The target was the SEC-C motif-containing protein from Actinomycetes.

Target sequence: MHRGEETAETAVRLMRSRFSAFAVEDEAYLLATWHPATRPERIGFDDGTRWTRLEVVRTEGGGPEDDRGLVEFRAHYLAGTEPGEMHEVSRFVRHDGRWVYVRGKVS

Starting nanobody, numbered sequentially along the chain: QVQLQESGGGLVQPGGSLRLSCAASGFTVRPYLMRWYRQAPGEEREFVAFIQPNSDTTNYADSVKGRFTISRDNGKNTLYLQMNSLKPEDTAVYFCVAKYGMIILSWGQGTQVTVSS

Folding the sequences together gives this model.
Amino acid sequence: MHRGEETAETAVRLMRSRFSAFAVEDEAYLLATWHPATRPERIGFDDGTRWTRLEVVRTEGGGPEDDRGLVEFRAHYLAGTEPGEMHEVSRFVRHDGRWVYVRGKVS
Amino acid sequence: QVQLQESGGGLVQPGGSLRLSCAASGFTVRPYLMRWYRQAPGEEREFVAFIQPNSDTTNYADSVKGRFTISRDNGKNTLYLQMNSLKPEDTAVYFCVAKYGMIILSWGQGTQVTVSS
């Protein structure tokens, strides 16, 4: 789902919306919510993965009055019929008044 | 720079074997999900196999289970795909990919595998 005119109030909310966008391969939304300095020219969607659930593990900052935030999460998926998960700490900042994704550290 | 180079493709007869290699530079393969895809002419890319970061857990498409084995050699920073009992249906360009987080970080150029009956 993409509202176009509304922006996420928190980094966690942005992360959840971006997870949904990955699940439906909504490239325009993902690029629009990516910091310009780190944004790729295009998104390499992984056709071998079906994203099923986002588990937020913790956050640091990222609230309505913050300008920086971290979101640690596990993203659950199916590869064919086999379940899997990946773990990442994503960094978000305000850029021109909007929360945007900067980069993540996968572990 | 993150770069991947495939090798080991070629022409084989049905029932034959090939071992594909994917050499990585600019990163170490261990912390990344490494995956093989293939694409036949006029078809969409098809998942073949992946090896998970950290746990070395492997997964395969049903069409290749029992015939293909994915592995990696961290000392040589190289991903492998051992392909046995090859069939004409396995004819395709094979790509290795490195995935970081939810996106593909890098694609190789591909190596052609042709299984001629």
């Amino acid at each position: 789902m993409h509202r176009g005119e509304e922006t996420a109030e928190t980094a966690v909310r942005l992360m959840r919306s971006r997870f949904s966008a990955f699940a439906v391969e909504d490239e325009a939304y993902l690029l629009a919510t990516w910091h310009p300095a780190t944004r790729p020219e295009r998104i390499g969607f992984d056709d071998g993965t079906r994203w099923t659930r986002l588990e937020v593990v913790r956050t640091e900052g990222g609230g309505p009055e913050d300008d920086r935030g971290l979101v640690e999460f596990r993203a659950h998926y199916l590869a064919g019929t086999e379940p899997g998960e990946m773990h990442e700490v994503s960094r978000f900042v305000r850029h021109d008044g909007r929360w945007v994704y900067v980069r993540g550290k996968v572990s | 720079q993150v770069q991947l180079q495939e090798s080991g493709g070629g022409l084989v007869q049905p029932g034959g074997s090939l071992r594909l290699s994917c050499a990585a530079s600019g990163f170490t393969v261990r912390p990344y999900l490494m995956r093989w895809y293939r694409q036949a002419p006029g078809e969409e890319r098809e998942f073949v196999a992946f090896i998970q970061p950290n746990s070395d857990t492997t997964n395969y498409a049903d069409s290749v289970k029992g015939r293909f084995t994915i592995s990696r050699d961290n000392g040589k920073n190289t991903l492998y795909l051992q392909m046995n009992s090859l069939k004409p249906e396995d004819t395709a360009v094979y790509f290795c990919v490195a995935k970081y987080g939810m996106i593909i970080l890098s694609w190789g150029q591909g190596t052609q595998v042709t299984v001629s009956s």

All structures and binding effects described here were computed rather than measured.

The first mutant was N59R+Y100A. Binder N59, in CDR2, lay against target E82, while Y100, in CDR3, rested on target K105 and V106 and hydrogen-bonded to the V106 backbone. The pair was predicted to be harmless but no improvement, so the starting design remained the current lead. R59 bonded to the target's P83 backbone and A100 made no lasting contact, so a gain may have offset a loss.

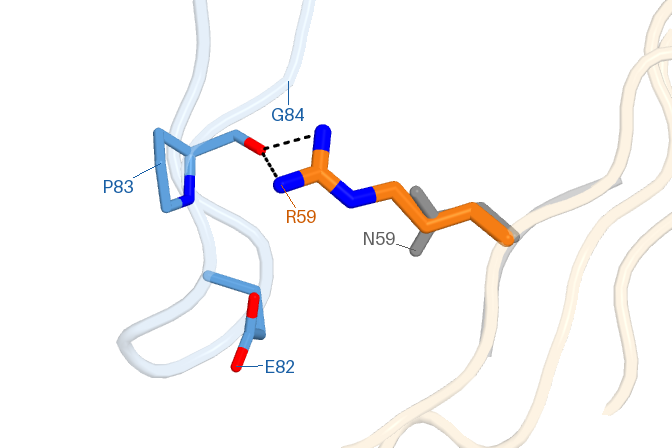
N59R near target E82, P83 and G84, with the old binder overlaid on the new pose (old side chain gray, new orange, target blue). Throughout, dashed lines are the polar contacts of just the one model drawn; the text follows the consensus of the predictions, so the two can differ.

R35G+Y100W changed the same tyrosine along with binder R35, a CDR1 residue that formed a salt bridge with target D46 and a hydrogen bond with T49. The predicted effect was negative. No reliable complex emerged, perhaps because glycine could replace neither arginine interaction, although the larger tryptophan may have contributed.

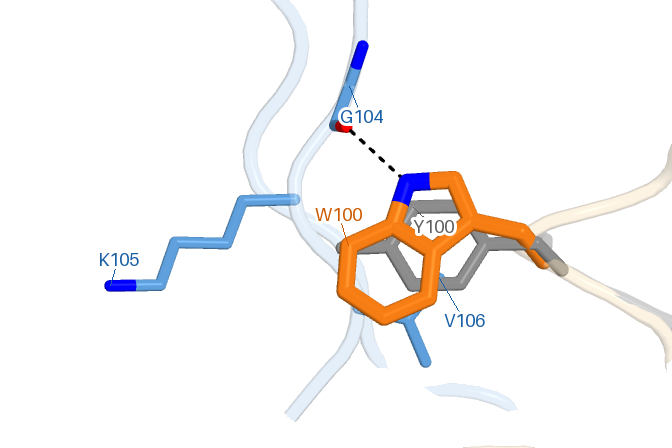
Y100W beside target G104, K105 and V106.

R35Q+G101L paired a neutral residue at 35 with a substitution of binder G101, which only grazed target W51, M86, E88 and V106. This was predicted to be harmful. The docking was again uncertain; lost charge and a crowded CDR3 were both plausible causes.

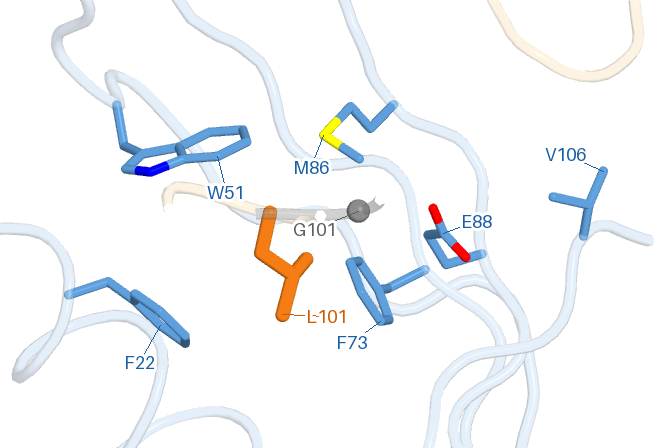
G101L among target F22, W51, F73, M86, E88 and V106.

In L33D+I104V, the original CDR1 leucine had brushed target Y77, while the CDR3 isoleucine had lain on target G44 and D46, pairing backbones with G44. The predicted effect was strongly positive, and this mutant became the current lead. V104 kept those contacts and added target F45. D33 remained peripheral, but binder R35 now packed against and hydrogen-bonded to Y77. Valine may have fitted the target loop more snugly, or aspartate may have positioned R35; their contributions could not be separated.

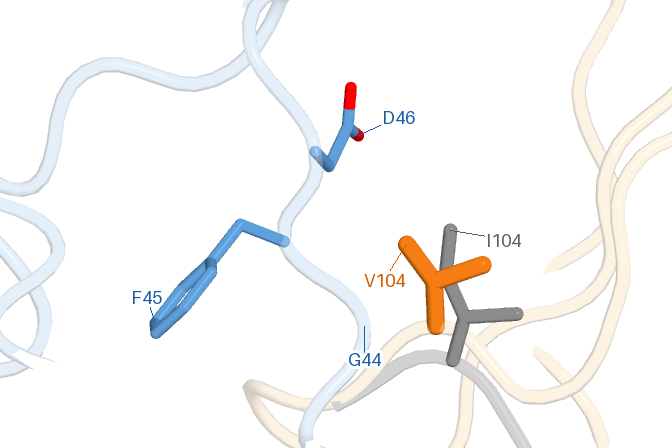
I104V against target G44, F45 and D46.

R35N+K99H replaced that arginine and CDR3's K99, each of which bound target D46 and T49. It was predicted to be harmful. The nanobody docked differently, with N35 on target V106 and H99 on M86, suggesting that removing both positive charges had released its hold on D46.

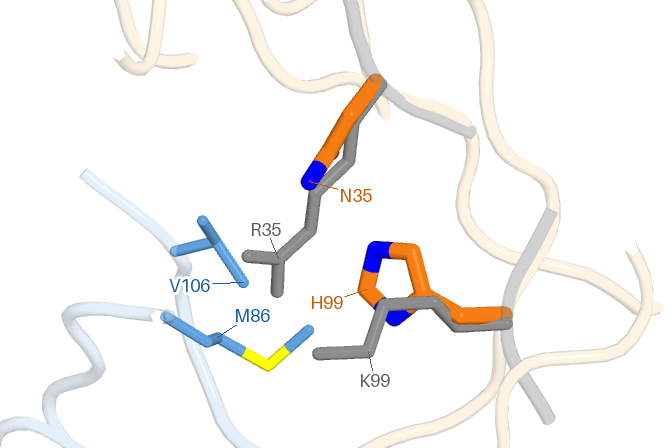
R35N+K99H near target M86 and V106, with the old binder overlaid on the new pose.

Next came Q52K+K99S, changing the same lysine and a CDR2 glutamine at the fringe of target Y77 and E85. The predicted effect was strongly negative. No pose could be trusted, but serine would probably have been too short to occupy the lysine's place beside D46.

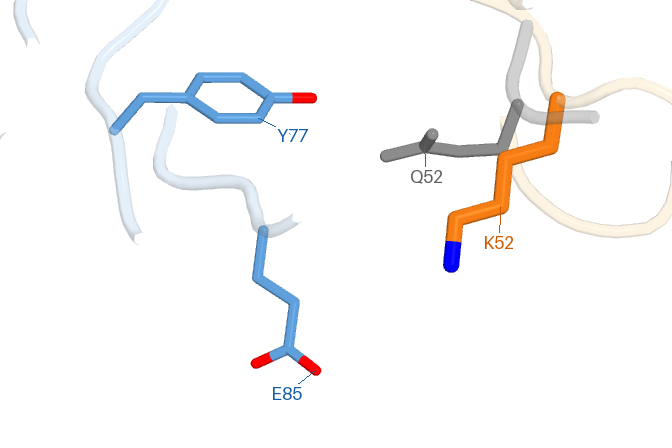
Q52K near target Y77 and E85, with the mutant overlaid on the earlier design's pose.

N59H+M102V altered binder N59, then hydrogen-bonded to target E82, and CDR3's M102, nestled among target F19, F22, W51 and F73. The combination was predicted to be very harmful. Without a dependable pose the cause was uncertain, though a short, branched valine seemed unlikely to reach into that aromatic pocket as flexible methionine had.

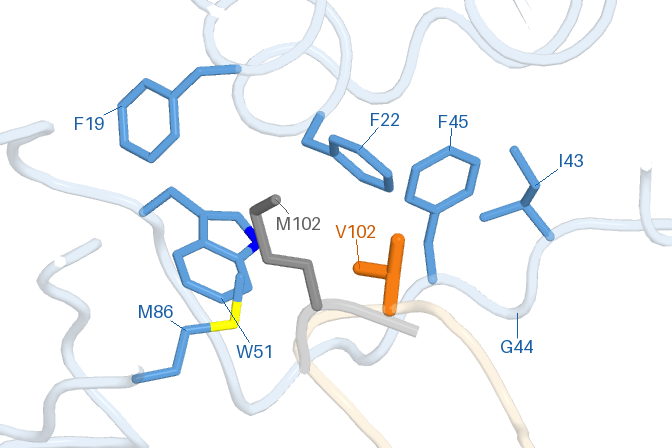
M102V with target F19, F22, I43, G44, F45, W51 and M86.

N59L+Y100S revisited the binder residues contacting target E82 and V106. Its predicted effect was negative. L59 still touched E82 but could not hydrogen-bond, S100 had no stable partner, and binder F47 and F50 lost their packing on target E82 and A79, respectively. Since alanine at 100 had been tolerated alongside R59, losing the polar group at 59 may have mattered more.

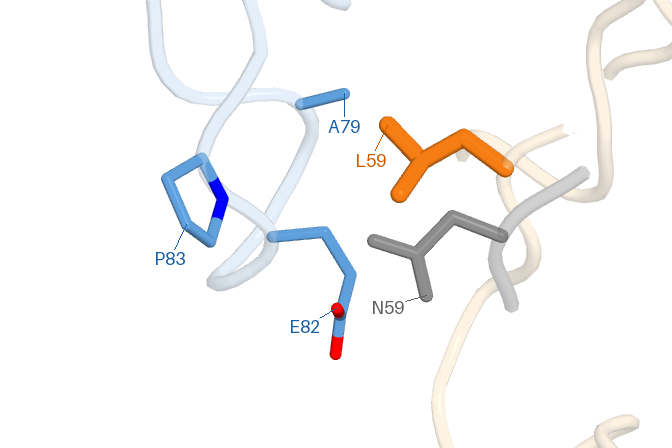
N59L beside target A79, E82 and P83.

M102Y+V104Y put tyrosines in place of the methionine in the target's aromatic pocket and the valine on its G44–D46 loop. This was predicted to be severely harmful. No convincing complex formed, possibly because these close-fitting sites lacked room for rigid rings.

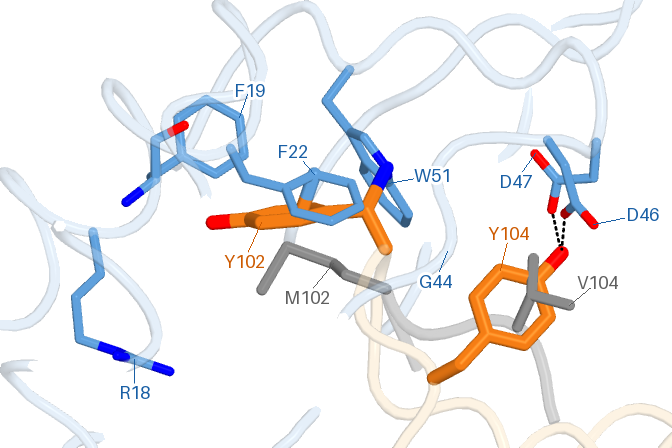
M102Y+V104Y with target R18, F19, F22, G44, D46, D47 and W51.

P31D+Q52K combined a substitution of CDR1's P31, which had no persistent target contact, with lysine at the position bordering target Y77 and E85. The pair was predicted to be helpful and became the current lead. D31 stayed out of contact, whereas K52 bonded to the E85 backbone and binder F50 gained packing on Y77. Lysine plausibly suited this acidic stretch, which also pointed to K99S as the problem in its earlier pairing.

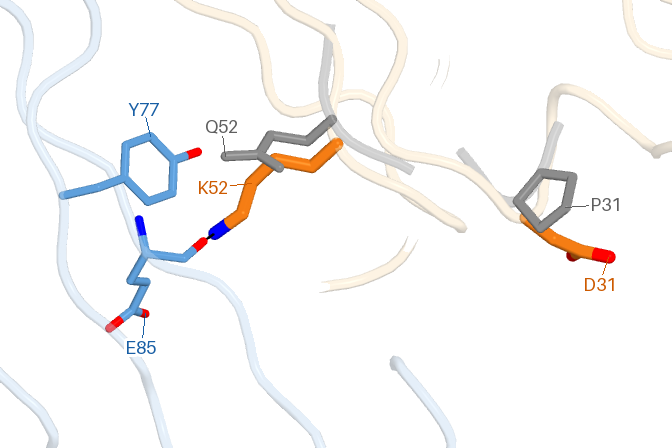
P31D+Q52K, with target Y77 and E85.

K52R+N59L changed two binder residues now bonded to the target backbone, at E85 and P83 respectively. A large negative effect was predicted. Both bonds disappeared, and binder F50 came away from target Y77 and A79. Arginine kept the charge, so the geometry of these bonds probably mattered too.

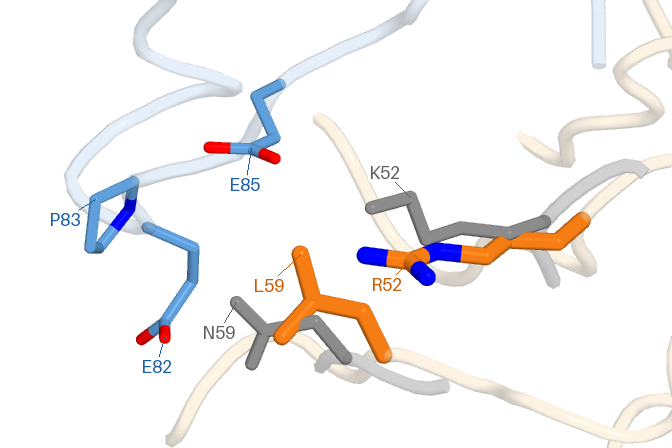
K52R+N59L near target E82, P83 and E85.

R30N+K99T replaced a CDR1 arginine without steady target contacts and the lysine bound to target D46 and T49. It was predicted to be highly harmful. N30 found no partner, T99 scarcely reached D46, and binder F50 and K52 lost contacts as well. A small polar residue at 99 may have left the interface underfilled.

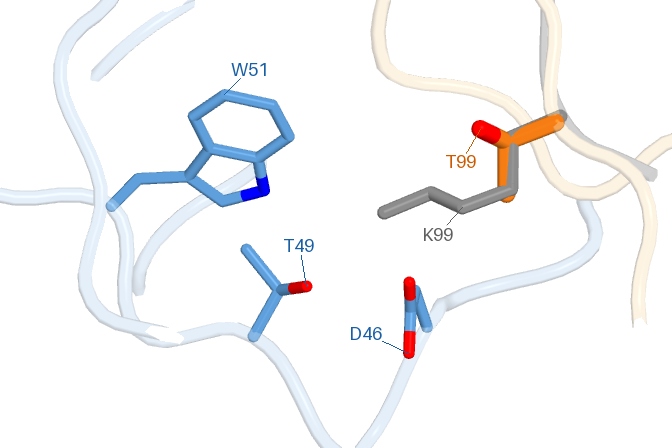
K99T near target D46, T49 and W51.

In R35K+F50H, the binder's arginine had engaged target D46, T49 and Y77, and its CDR2 phenylalanine had covered Y77 and A79. The predicted effect was markedly negative. K35 retained D46 and T49 but lost Y77, which H50 hardly touched. Preserving the salt bridge was apparently insufficient when packing around Y77 was lost.

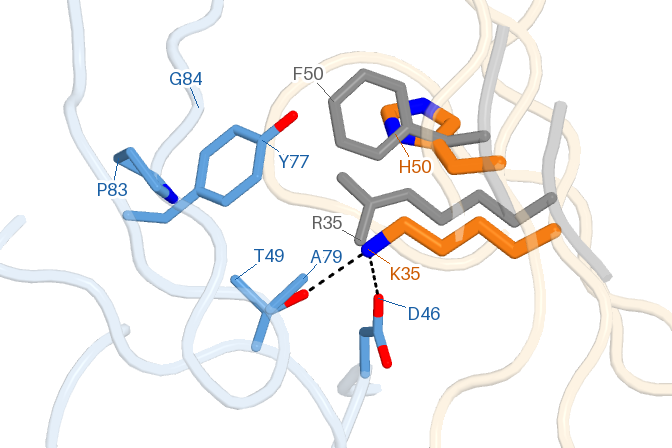
R35K+F50H with target D46, T49, Y77, A79, P83 and G84.

N59M+I103Y altered the asparagine beside target E82 and P83 and a CDR3 isoleucine seated on target F22 and W34. This mutant was predicted to be very harmful. Y103 kept its partners and added target I43, but M59 lacked the P83 bond, and binder R35 and F50 lost packing on Y77. The larger ring may have shifted the binder, or the missing bond may have loosened CDR2.

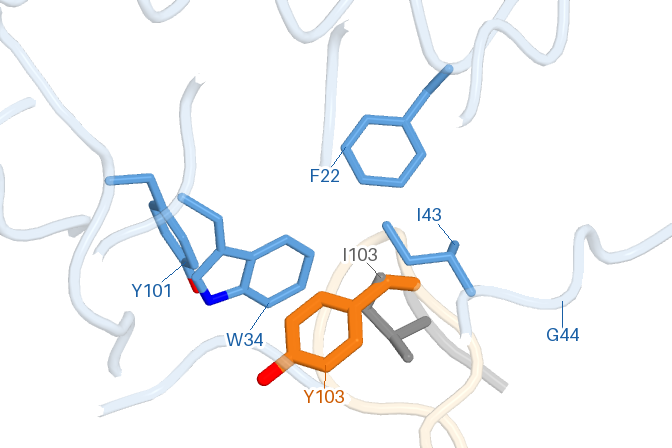
I103Y among target F22, W34, I43, G44 and Y101.

D33Y+N59W introduced aromatics where the binder had skimmed target Y77 and held E82 and P83. The predicted effect was strongly negative. Y33 made no sustained contact, W59 only brushed its neighbors, and binder F50 and K52 lost their hold. The added bulk seemed to disturb the CDR2 contacts without supplying replacements.

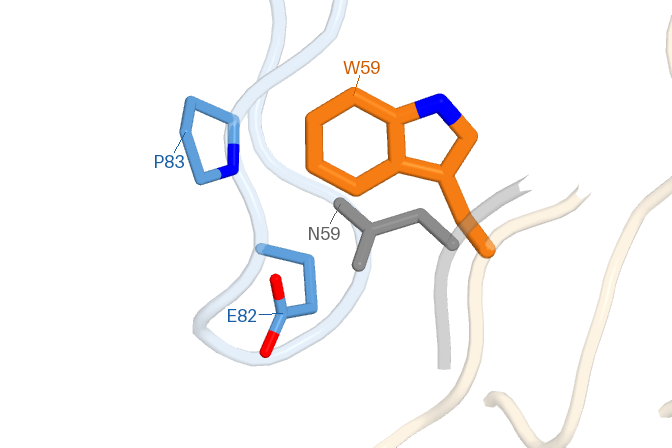
N59W beside target E82 and P83.

D33E+K99I lengthened the binder's acidic residue near target Y77 and replaced the lysine bound to D46 and T49. Its predicted effect was positive, making it the current lead. E33 and binder K52 both hydrogen-bonded to Y77, replacing R35 there, and binder M102 gained target M86. I99 had little contact with D46, so the lysine's salt bridge was dispensable in this setting. Glutamate's longer reach may have compensated, or isoleucine may have filled space better than serine or threonine.

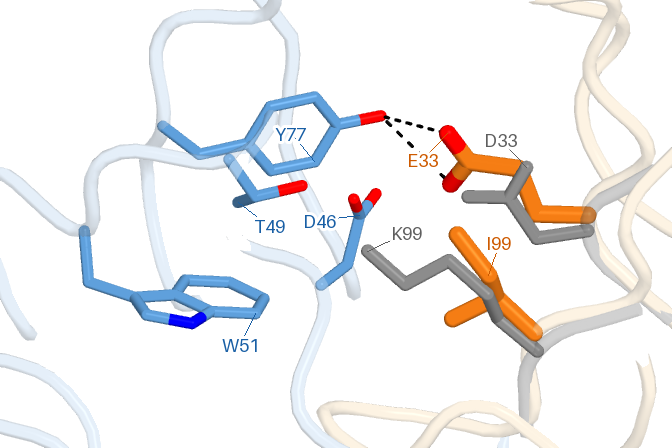
D33E+K99I with target D46, T49, W51 and Y77.

That mutant was the best overall. It carried P31D+L33E+Q52K+K99I+I104V and was predicted to bind far better than the starting nanobody, with a confidently modelled interface.

Final sequence: QVQLQESGGGLVQPGGSLRLSCAASGFTVRDYEMRWYRQAPGEEREFVAFIKPNSDTTNYADSVKGRFTISRDNGKNTLYLQMNSLKPEDTAVYFCVAIYGMIVLSWGQGTQVTVSS

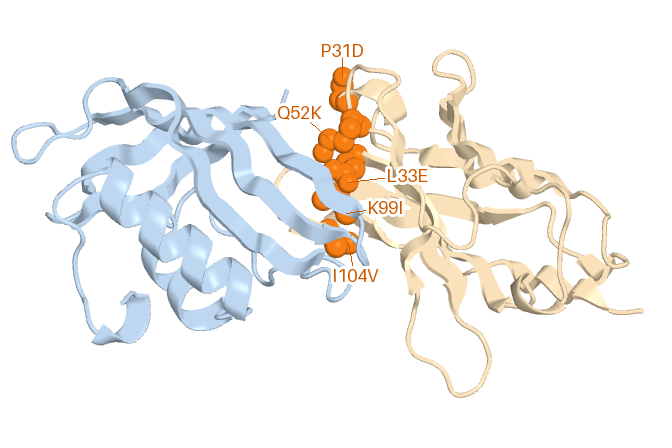
The final complex, with the target pale blue, the binder pale orange and side chains that differ from the start as orange spheres.

Although substitutions were always tested in pairs, the predictions favored a consistent arrangement. On the target's aromatic patch they favored flexible, hydrophobic M102 against F19, F22 and W51, with aliphatic I103 on F22 and W34. Along the target's G44–D46 loop they favored compact V104, backbone pairing with G44, and R35 holding D46 and T49, supported by framework Y37. Around target Y77 and the A79–E85 stretch, they preferred F50 for packing and E33, K52 and N59 for hydrogen bonds. Binder Y100 bonded to the target's G104 and V106 backbone but appeared more negotiable, and position 99 accepted lysine or, alongside E33, isoleucine.

The predictions disfavored mutants that replaced R35 or M102, put small polar residues at 99, made 59 hydrophobic, or added aromatic bulk at 102–104. Loss of binder F50's packing on target Y77 and A79 was a recurring warning sign.